Mutating an antibody Fv against a DUF551 domain-containing protein

The target was a DUF551 domain-containing protein from Phyllobacteriaceae, or possibly one domain of it: MADRKPIASAPTDGSKVTVLWKDGAGVVSESVGQYRDGAWWVYTDSDTQKKVDPTSWRPVSSDDDDDQ

The starting binder was an antibody Fv: VH: EVQLVQSGAEVKKPGESLKISCKGSGYTFTDHNIGWVRQMPGKGLEWMGMIFIKESKAYYSEKFKVQVTISADKSISTAYLQWSSLKASDTAMYYCARLAYGLSDYLDYWGQGTLVTVSS VL: DIVMTQTPLSLSVTPGQPASISCRSSQSLRVLENINLLHWYLQKPGQSPQLLIYEASKRASGVPDRFSGSGSGTDFTLKISRVEAEDVGVYYCMQDLQTPYTFGQGTKVEIK

The two are predicted to dock like this:
């Protein structure tokens, strides 16, 4: 079951979300990103960002739900 | 050196309008967004909202959404917080702060604050 | 909204002794493997807040190394290894995972 939503429904107010995109080689990736300056950005660390064209998103922190 | 300089203290009556300012210097103004934080007398810090400077687009905490307007003038490196009709409950210290660039939006530099007093 | 809860709300410390402040969030602030969107500020009496710790454990420029931050997920701690008179003020944690960004209630630190 996927809790992912179409990217058009994602917050664009700087909130951090997990986005899913496919790169030029067809590899599907998922990482934390945000909408800024008219585009989606993902982070590989605190200081490194990359522009992507995501298709879907989900809230951050699904992995930590196991601690409940 | 990075500085945020806010306009001076204000004493107002209920129903009056007010626009306070926050001028950034020592950095490229459009590279960092500006947030506004309220501190009511004797109370903690409250996030009011922010402006994405490049886009000139403001985002508000729901509590403040219809209470204030956040704006900026990029040509003079200045952000603004504005009320069309002040209430006594708007009496507070108001800070502007610069958001860090990148993944985190921590507030790395703060203005000196603008005390707004609204009394009958 | 993400709720940030600080404990204690007030703390009196003998000079030179350690102090510890807890911050708990209503949901995990962890992103990427080891980055937590949790930051600490100090507001000294009569002053603007100033950044102390960002991303849970990183000291801001000019902050003495007696300040340290730790924790991950929902539980975070700020420690002062040897409290000095200049450390008096109110300490706030803050999250920036989701808007509205939110602060803890503050912890007032005083010297005895």
């Amino acid at each position: 079951m996927a809790d992912r939503k179409p990217i058009a429904s994602a917050p664009t107010d700087g909130s951090k979300v997990t986005v899913l995109w496919k790169d030029g080689a067809g590899v599907v990736s998922e990482s934390v990103g945000q909408y800024r300056d008219g585009a989606w950005w993902v982070y590989t660390d605190s200081d490194t960002q990359k522009k992507v064209d995501p298709t879907s998103w989900r809230p951050v922190s699904s992995d930590d739900d196991d601690d409940q | 050196e990075v500085q945020l300089v806010q306009s001076g203290a204000e004493v107002k009556k209920p129903g009056e309008s007010l626009k306070i300012s926050c001028k950034g210097s020592g950095y490229t103004f459009t590279d960092h967004n500006i947030g506004w934080v309220r501190q009511m007398p004797g109370k903690g810090l409250e996030w009011m909202g922010m402006i994405f400077i490049k886009e000139s687009k403001a985002y508000y905490s729901e509590k403040f959404k219809v209470q204030v307007t956040i704006s900026a003038d990029k040509s003079i490196s200045t952000a603004y917080l504005q009320w069309s009709s002040l209430k006594a409950s708007d009496t507070a210290m108001y800070y502007c702060a610069r958001l860090a660039y990148g993944l985190s939006d921590y507030l790395d530099y703060w203005g000196q604050g603008t005390l707004v007093t609204v009394s009958s | 909204d993400i709720v940030m809860t600080q404990t204690p709300l007030s703390l009196s410390v003998t000079p030179g002794q350690p102090a510890s402040i807890s911050c708990r969030s209503s949901q995990s602030l962890r992103v990427l493997e080891n980055i937590n969107l949790l930051h600490w500020y100090l507001q000294k009496p009569g002053q603007s807040p100033q950044l102390l710790i960002y991303e849970a454990s990183k000291r801001a420029s000019g902050v003495p190394d007696r300040f340290s931050g730790s924790g991950s997920g929902t539980d975070f701690t700020l420690k002062i290894s040897r409290v000095e008179a200049e450390d008096v003020g109110v300490y706030y944690c803050m999250q920036d995972l989701q808007t509205p960004y939110t602060f803890g209630q503050g912890t007032k630190v005083e010297i005895k």

Binder residues are marked HC or LC for the heavy or light chain, and numbering runs sequentially along each chain. All structures and changes in binding were predicted computationally, and none was confirmed by measurement.

The site comprised the target loop from T12 to K16, strand residues including V32 and Y43, and loop residues around D37 and S46. HC CDR2 met target T12, D13 and D37, LC CDR1 lay across target V32, Y43 and D45, and the CDR3 loops converged on target K16.

The first variant was LC T99N, in CDR3. The threonine lay against target D13 and hydrogen-bonded to D13 and S15. The prediction suggested a binder about as potent as the start, which remained the working design. Asparagine still bonded to target D13 and kept the backbone bond to S15, though the side-chain bond to S15 disappeared. Another small polar residue could apparently do much the same job.

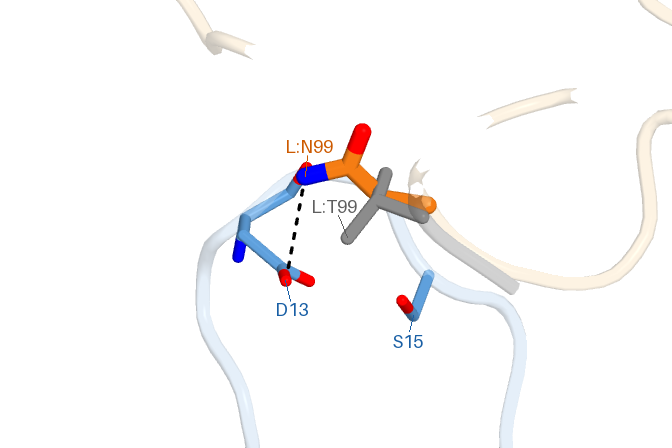
LC T99N beside target D13 and S15, with the old side chain in gray, the new one in orange and target residues in blue. These views use one predicted model apiece and draw its polar contacts as dashes; the description keeps to bonds found in a majority of the models.

LC E33P replaced a CDR1 glutamate that had no consistent contact with the target. The proline form performed far better than the start in the modelling and became the working design. Proline made no steady contact either, but HC Y101 gained a hydrogen bond to target R36, while HC L103 left target S46. Proline may have stiffened the loop, or removing a negative charge may have helped near an acidic surface. The contacts alone did not settle it.

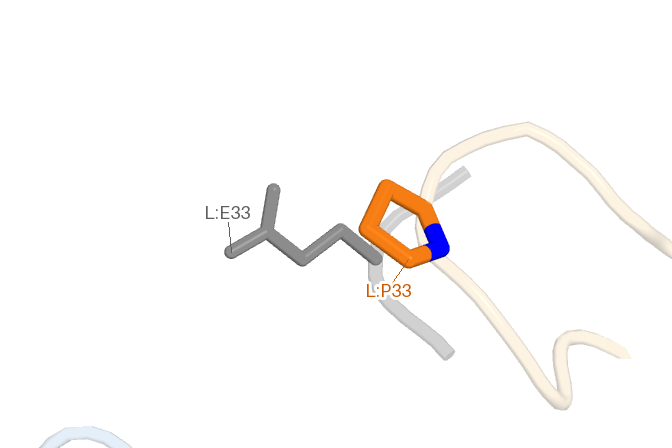
LC E33P, with no target residue near enough to draw.

LC D96E lengthened a CDR3 aspartate that held target K16 through a salt bridge and a backbone hydrogen bond. It was predicted to leave a far poorer binder than the working design and was dropped. Glutamate kept both interactions, but HC L103 lost its backbone bond to target K16 and HC Y101 came away from target R36. The extra methylene probably disturbed the neighbouring loop, and new contacts with target T12 and Q34 did not compensate.

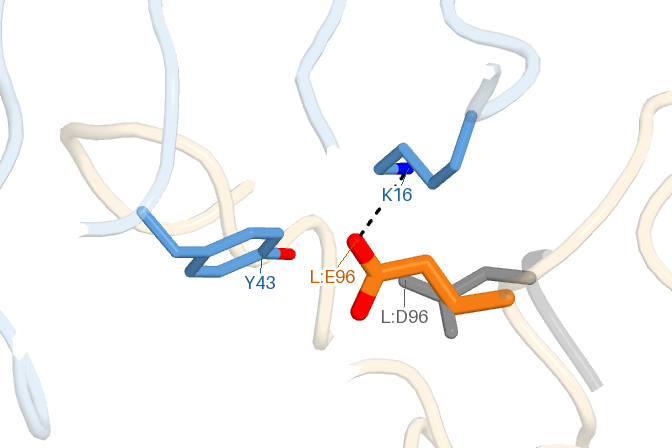
LC D96E with target K16 and Y43.

LC T99Y put an aromatic ring in place of the threonine bonded to target D13 and S15. The calculation indicated much weaker binding than for the working design, so threonine stayed. The complex could not be modelled reliably, leaving no new contacts to interpret. Since asparagine had been tolerated, tyrosine was plausibly too large for this spot.

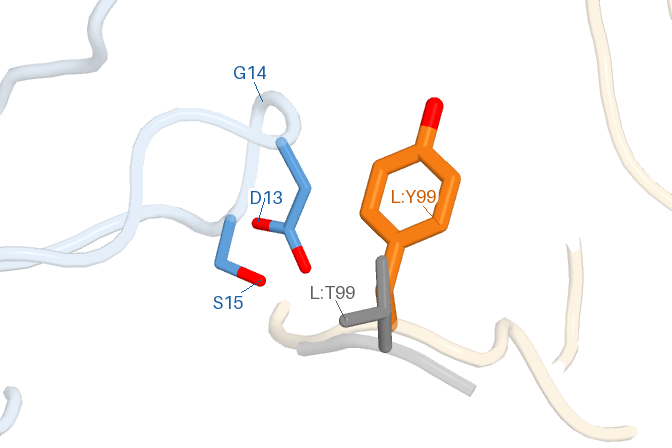
LC T99Y with target D13, G14 and S15.

HC E55Q neutralised a CDR2 glutamate that hydrogen-bonded to the backbone of target D37 and G38 while sitting near the like charge of D37. The glutamine form was computed to be on a par with the working design and was not kept. It still rested on target D37 but lost the hydrogen bonds, which may have cancelled any relief from repulsion.

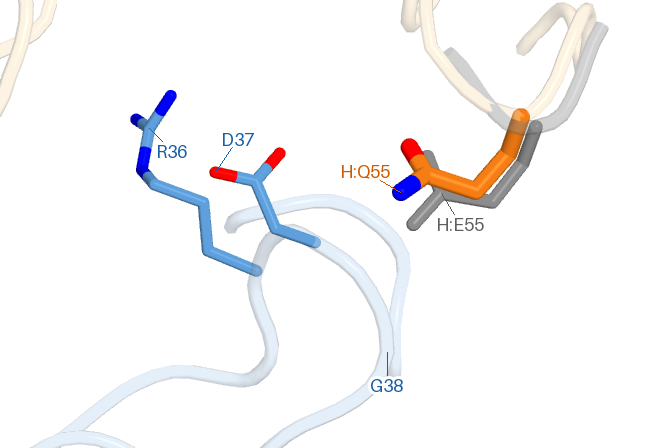
HC E55Q with target R36, D37 and G38.

Next door, HC K54R replaced a lysine that lay against target D37 and formed a salt bridge with it. Predicted binding was essentially unchanged, and the working design kept lysine. Arginine reproduced both the packing and the bridge, suggesting that either long, positive side chain could serve this aspartate.

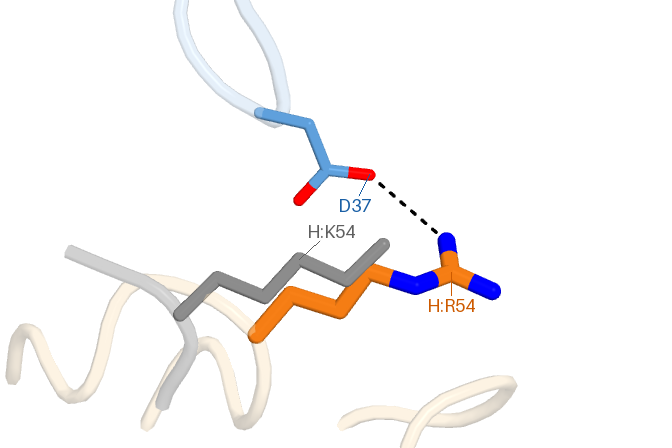
HC K54R with target D37.

LC E55R reversed the charge of a CDR2 residue that only grazed target S46. In the model this rendered the binder about as potent as the working design, and it was not adopted. Arginine formed a salt bridge with target D47, and HC L103 packed more widely, but HC Y101 lost target R36 and LC L32 lost target V32. The gains and losses seemed to balance.

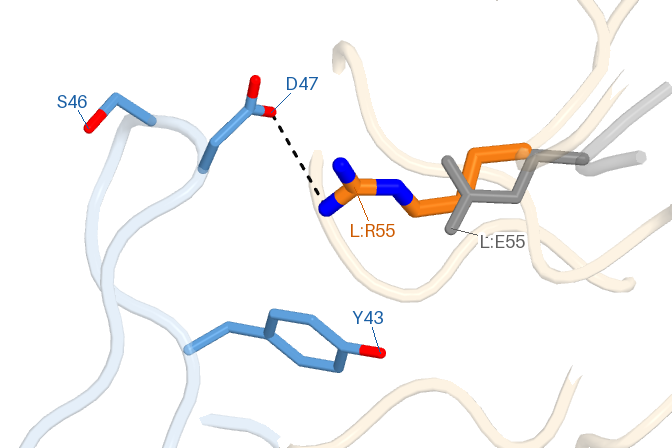
LC E55R with target Y43, S46 and D47.

LC D96W exchanged the aspartate paired with target K16 for a large, neutral ring system. This form was predicted to perform worse than the working design and was set aside. Its backbone bond to target K16 survived, but the salt bridge went, as did the bond from HC L103 to that lysine. Glutamate had kept the charge and suffered a larger setback, so the compact shape of aspartate probably mattered.

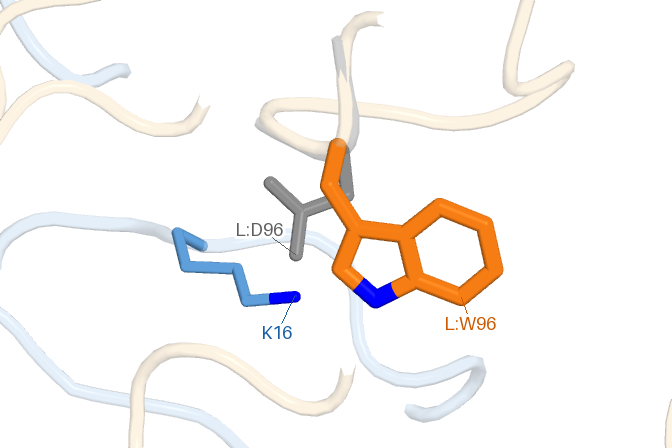
LC D96W with target K16.

LC S28D altered a CDR1 serine that rested against target S62 in the working design. The mutation was predicted to give a poorer binder, and serine was retained. Aspartate touched the same residue, so the contacts offered no explanation. One possibility was repulsion from the run of aspartates that follows target S62.

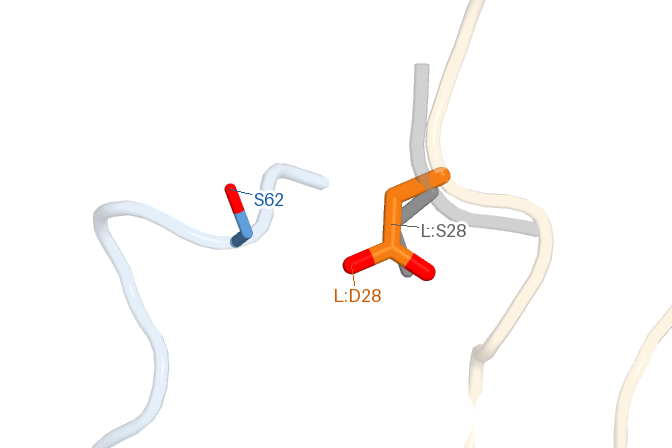
LC S28D with target S62.

HC K54T put a short, neutral side chain where lysine bridged to target D37. Modelled potency fell far below that of the working design, and the mutation was discarded. Threonine scarcely reached target D37, and HC Y101 lost its bond to target R36, although contacts formed elsewhere with target K16 and S46. Taken with the arginine variant, this pointed to a need for reach and positive charge.

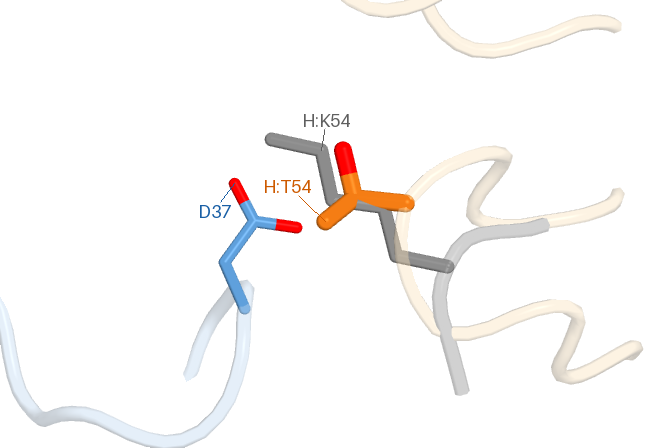
HC K54T with target D37.

LC Q98N shortened a CDR3 glutamine that only brushed target S15. The asparagine form came out level with the working design in the prediction and was not carried forward. It made glancing contact with target S15 and K16, as might be expected of a position contributing little. HC L103 also lost its backbone bond to target K16, so that loss alone was unlikely to explain the LC D96 results.

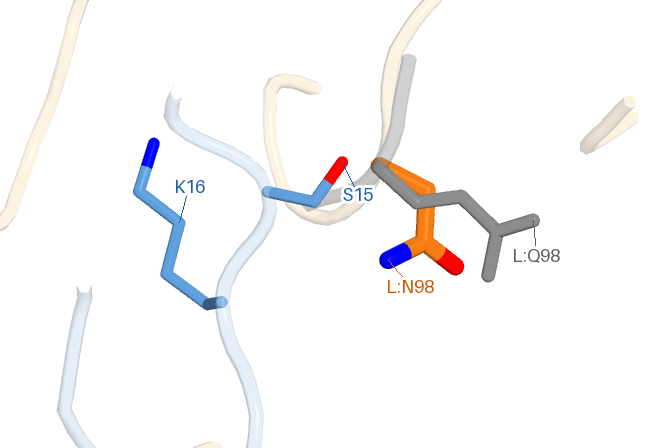
LC Q98N with target S15 and K16.

LC I35V trimmed a CDR1 isoleucine that lay against target D45 and S46. It was predicted to make a better binder and was added to the working design, now LC E33P + LC I35V. Valine gave up target D45 but kept S46, which also gained packing from HC L103 and a hydrogen bond from LC E55. The smaller side chain may have let its neighbours close around that serine.

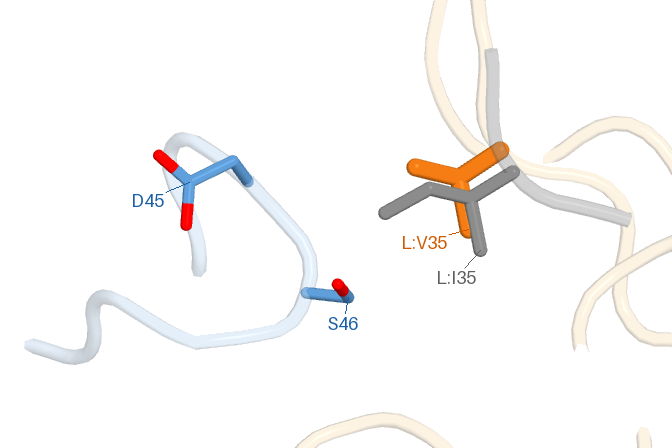
LC I35V with target D45 and S46.

HC Y59L replaced a CDR2 tyrosine that covered target T12 and D13 and hydrogen-bonded to the T12 backbone. The calculation pointed to a less potent binder than the working design, so tyrosine stayed. Leucine touched only target D13. HC K57 picked up a bond to the target T12 backbone, but this apparently could not replace the ring and its hydroxyl.

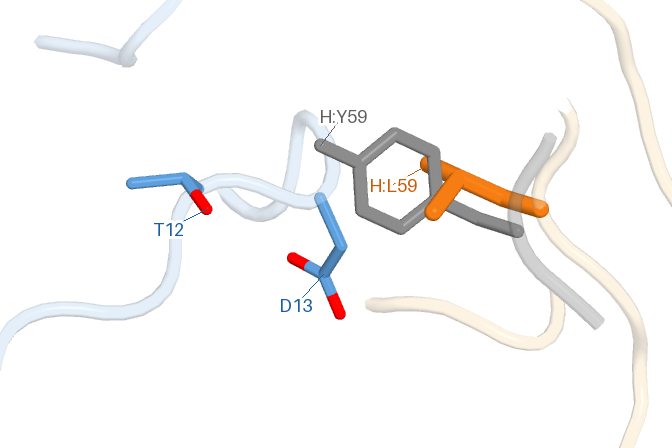
HC Y59L with target T12 and D13.

HC Y106E changed a CDR3 tyrosine with no persistent target contact. The glutamate form performed worse than the working design in the modelling and was dropped. It made no steady contact either, leaving the result unexplained by the interface. The tyrosine may have supported the loop or the pairing of the antibody chains.

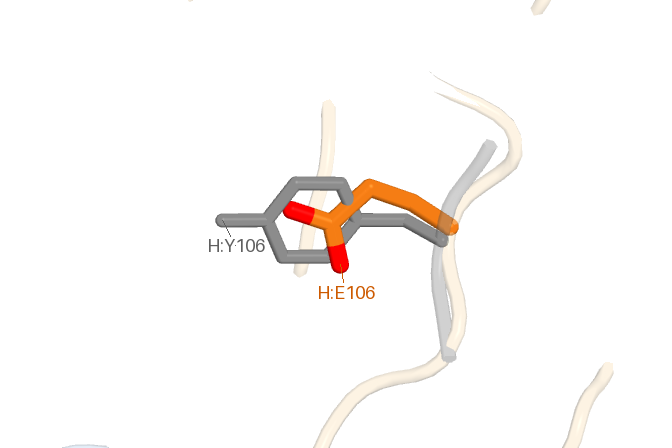
HC Y106E, with no target residue close enough to show.

HC D105N removed the charge from a CDR3 aspartate that formed a salt bridge with target K16. The predicted result was a better binder, and the mutation joined LC E33P + LC I35V in the working design. Asparagine hydrogen-bonded to target K16, while HC G102 gained a backbone bond to target Q34 and HC L103 reached target V32. With LC D96 already pairing with the lysine, another carboxylate may have cost more to bury than it returned.

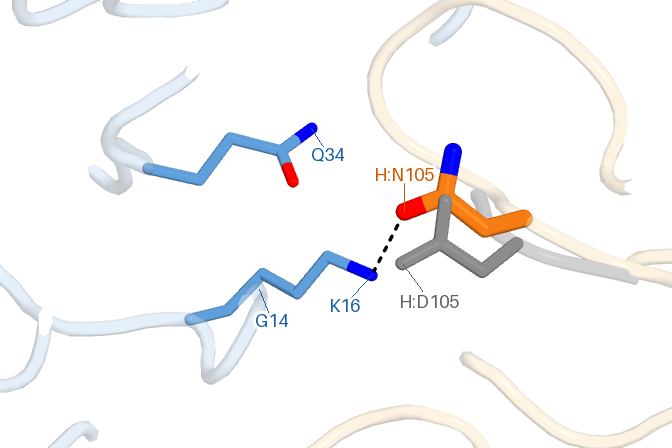
HC D105N with target G14, K16 and Q34.

LC L32Y enlarged a CDR1 leucine nestled against target V32, Y43 and D45. In the prediction this rendered the binder far less potent than the working design, which kept leucine. Tyrosine hydrogen-bonded to target S31 and the Y43 backbone but lost the leucine's packing, and HC CDR3 lost contacts with target V32, Q34 and S46. A close nonpolar fit seemed worth more here than added hydrogen bonds.

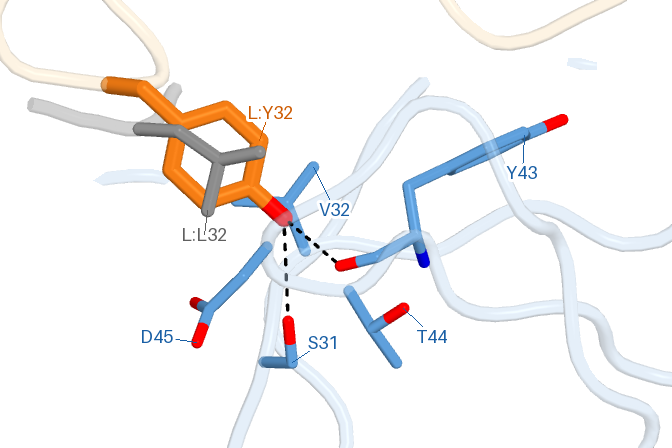
LC L32Y with target S31, V32, Y43, T44 and D45.

LC S28N revisited the CDR1 serine, which by now only skimmed target S62. The asparagine form was computed to perform about as well as the working design and was not taken up. It sat more fully against target S62 without evident benefit. Although the background had changed, tolerance of this amide suggested that the trouble with the similarly sized aspartate had been its charge.

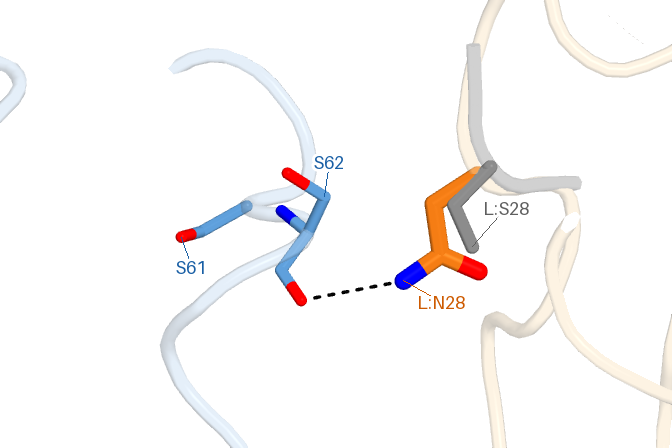
LC S28N with target S61 and S62.

LC Y101R replaced a CDR3 tyrosine in light contact with target G14 and K16. It was predicted to leave a poorer binder than the working design and was not kept. Arginine brought a positive charge close to target K16, and LC T99 lost its side-chain bonds to target D13 and S15, bonding to the D13 backbone instead. Repulsion from the lysine probably unsettled this polar network.

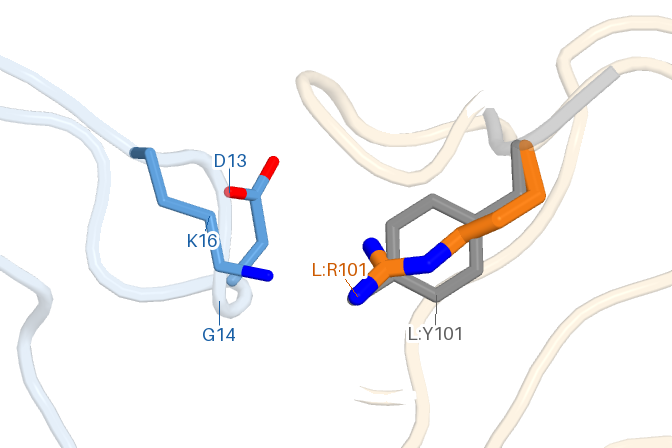
LC Y101R with target D13, G14 and K16.

The best design overall was LC E33P + LC I35V + HC D105N, which had a confidently modelled interface and was predicted to bind far better than the start. Its sequence was: VH: EVQLVQSGAEVKKPGESLKISCKGSGYTFTDHNIGWVRQMPGKGLEWMGMIFIKESKAYYSEKFKVQVTISADKSISTAYLQWSSLKASDTAMYYCARLAYGLSNYLDYWGQGTLVTVSS VL: DIVMTQTPLSLSVTPGQPASISCRSSQSLRVLPNVNLLHWYLQKPGQSPQLLIYEASKRASGVPDRFSGSGSGTDFTLKISRVEAEDVGVYYCMQDLQTPYTFGQGTKVEIK

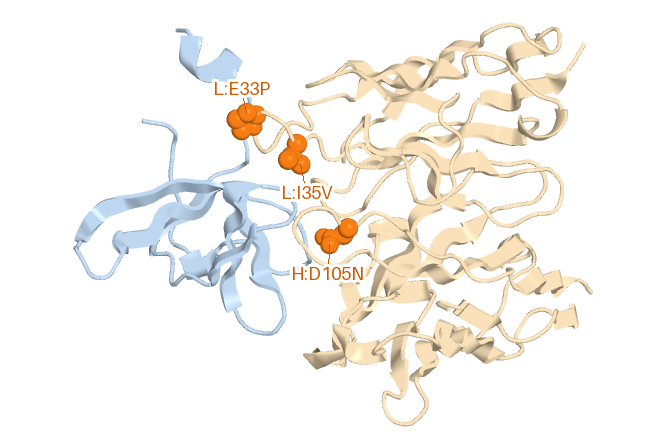
The whole final complex, with the target in pale blue, the binder in pale orange and the side chains changed from the start as orange spheres.

The predictions favored a binder built around target K16, with a short acid at LC 96, a neutral amide at HC 105 and no positive charge at LC 101. Along the same target loop, they preferred a small polar residue at LC 99 against D13 and S15, and tyrosine at HC 59 over T12 and D13. Target D37 called for lysine or arginine at HC 54, and the patch around target V32 and Y43 suited leucine at LC 32, with proline at LC 33 and the smaller valine at LC 35.

The changes to avoid, by the same predictions, were extra bulk at LC 32, LC 96 or LC 99, a short neutral residue at HC 54, and an acid at LC 28 or HC 106. A new salt bridge or hydrogen bond did not by itself improve predicted binding, and loop residues with no steady target contact could matter as much as those at the interface.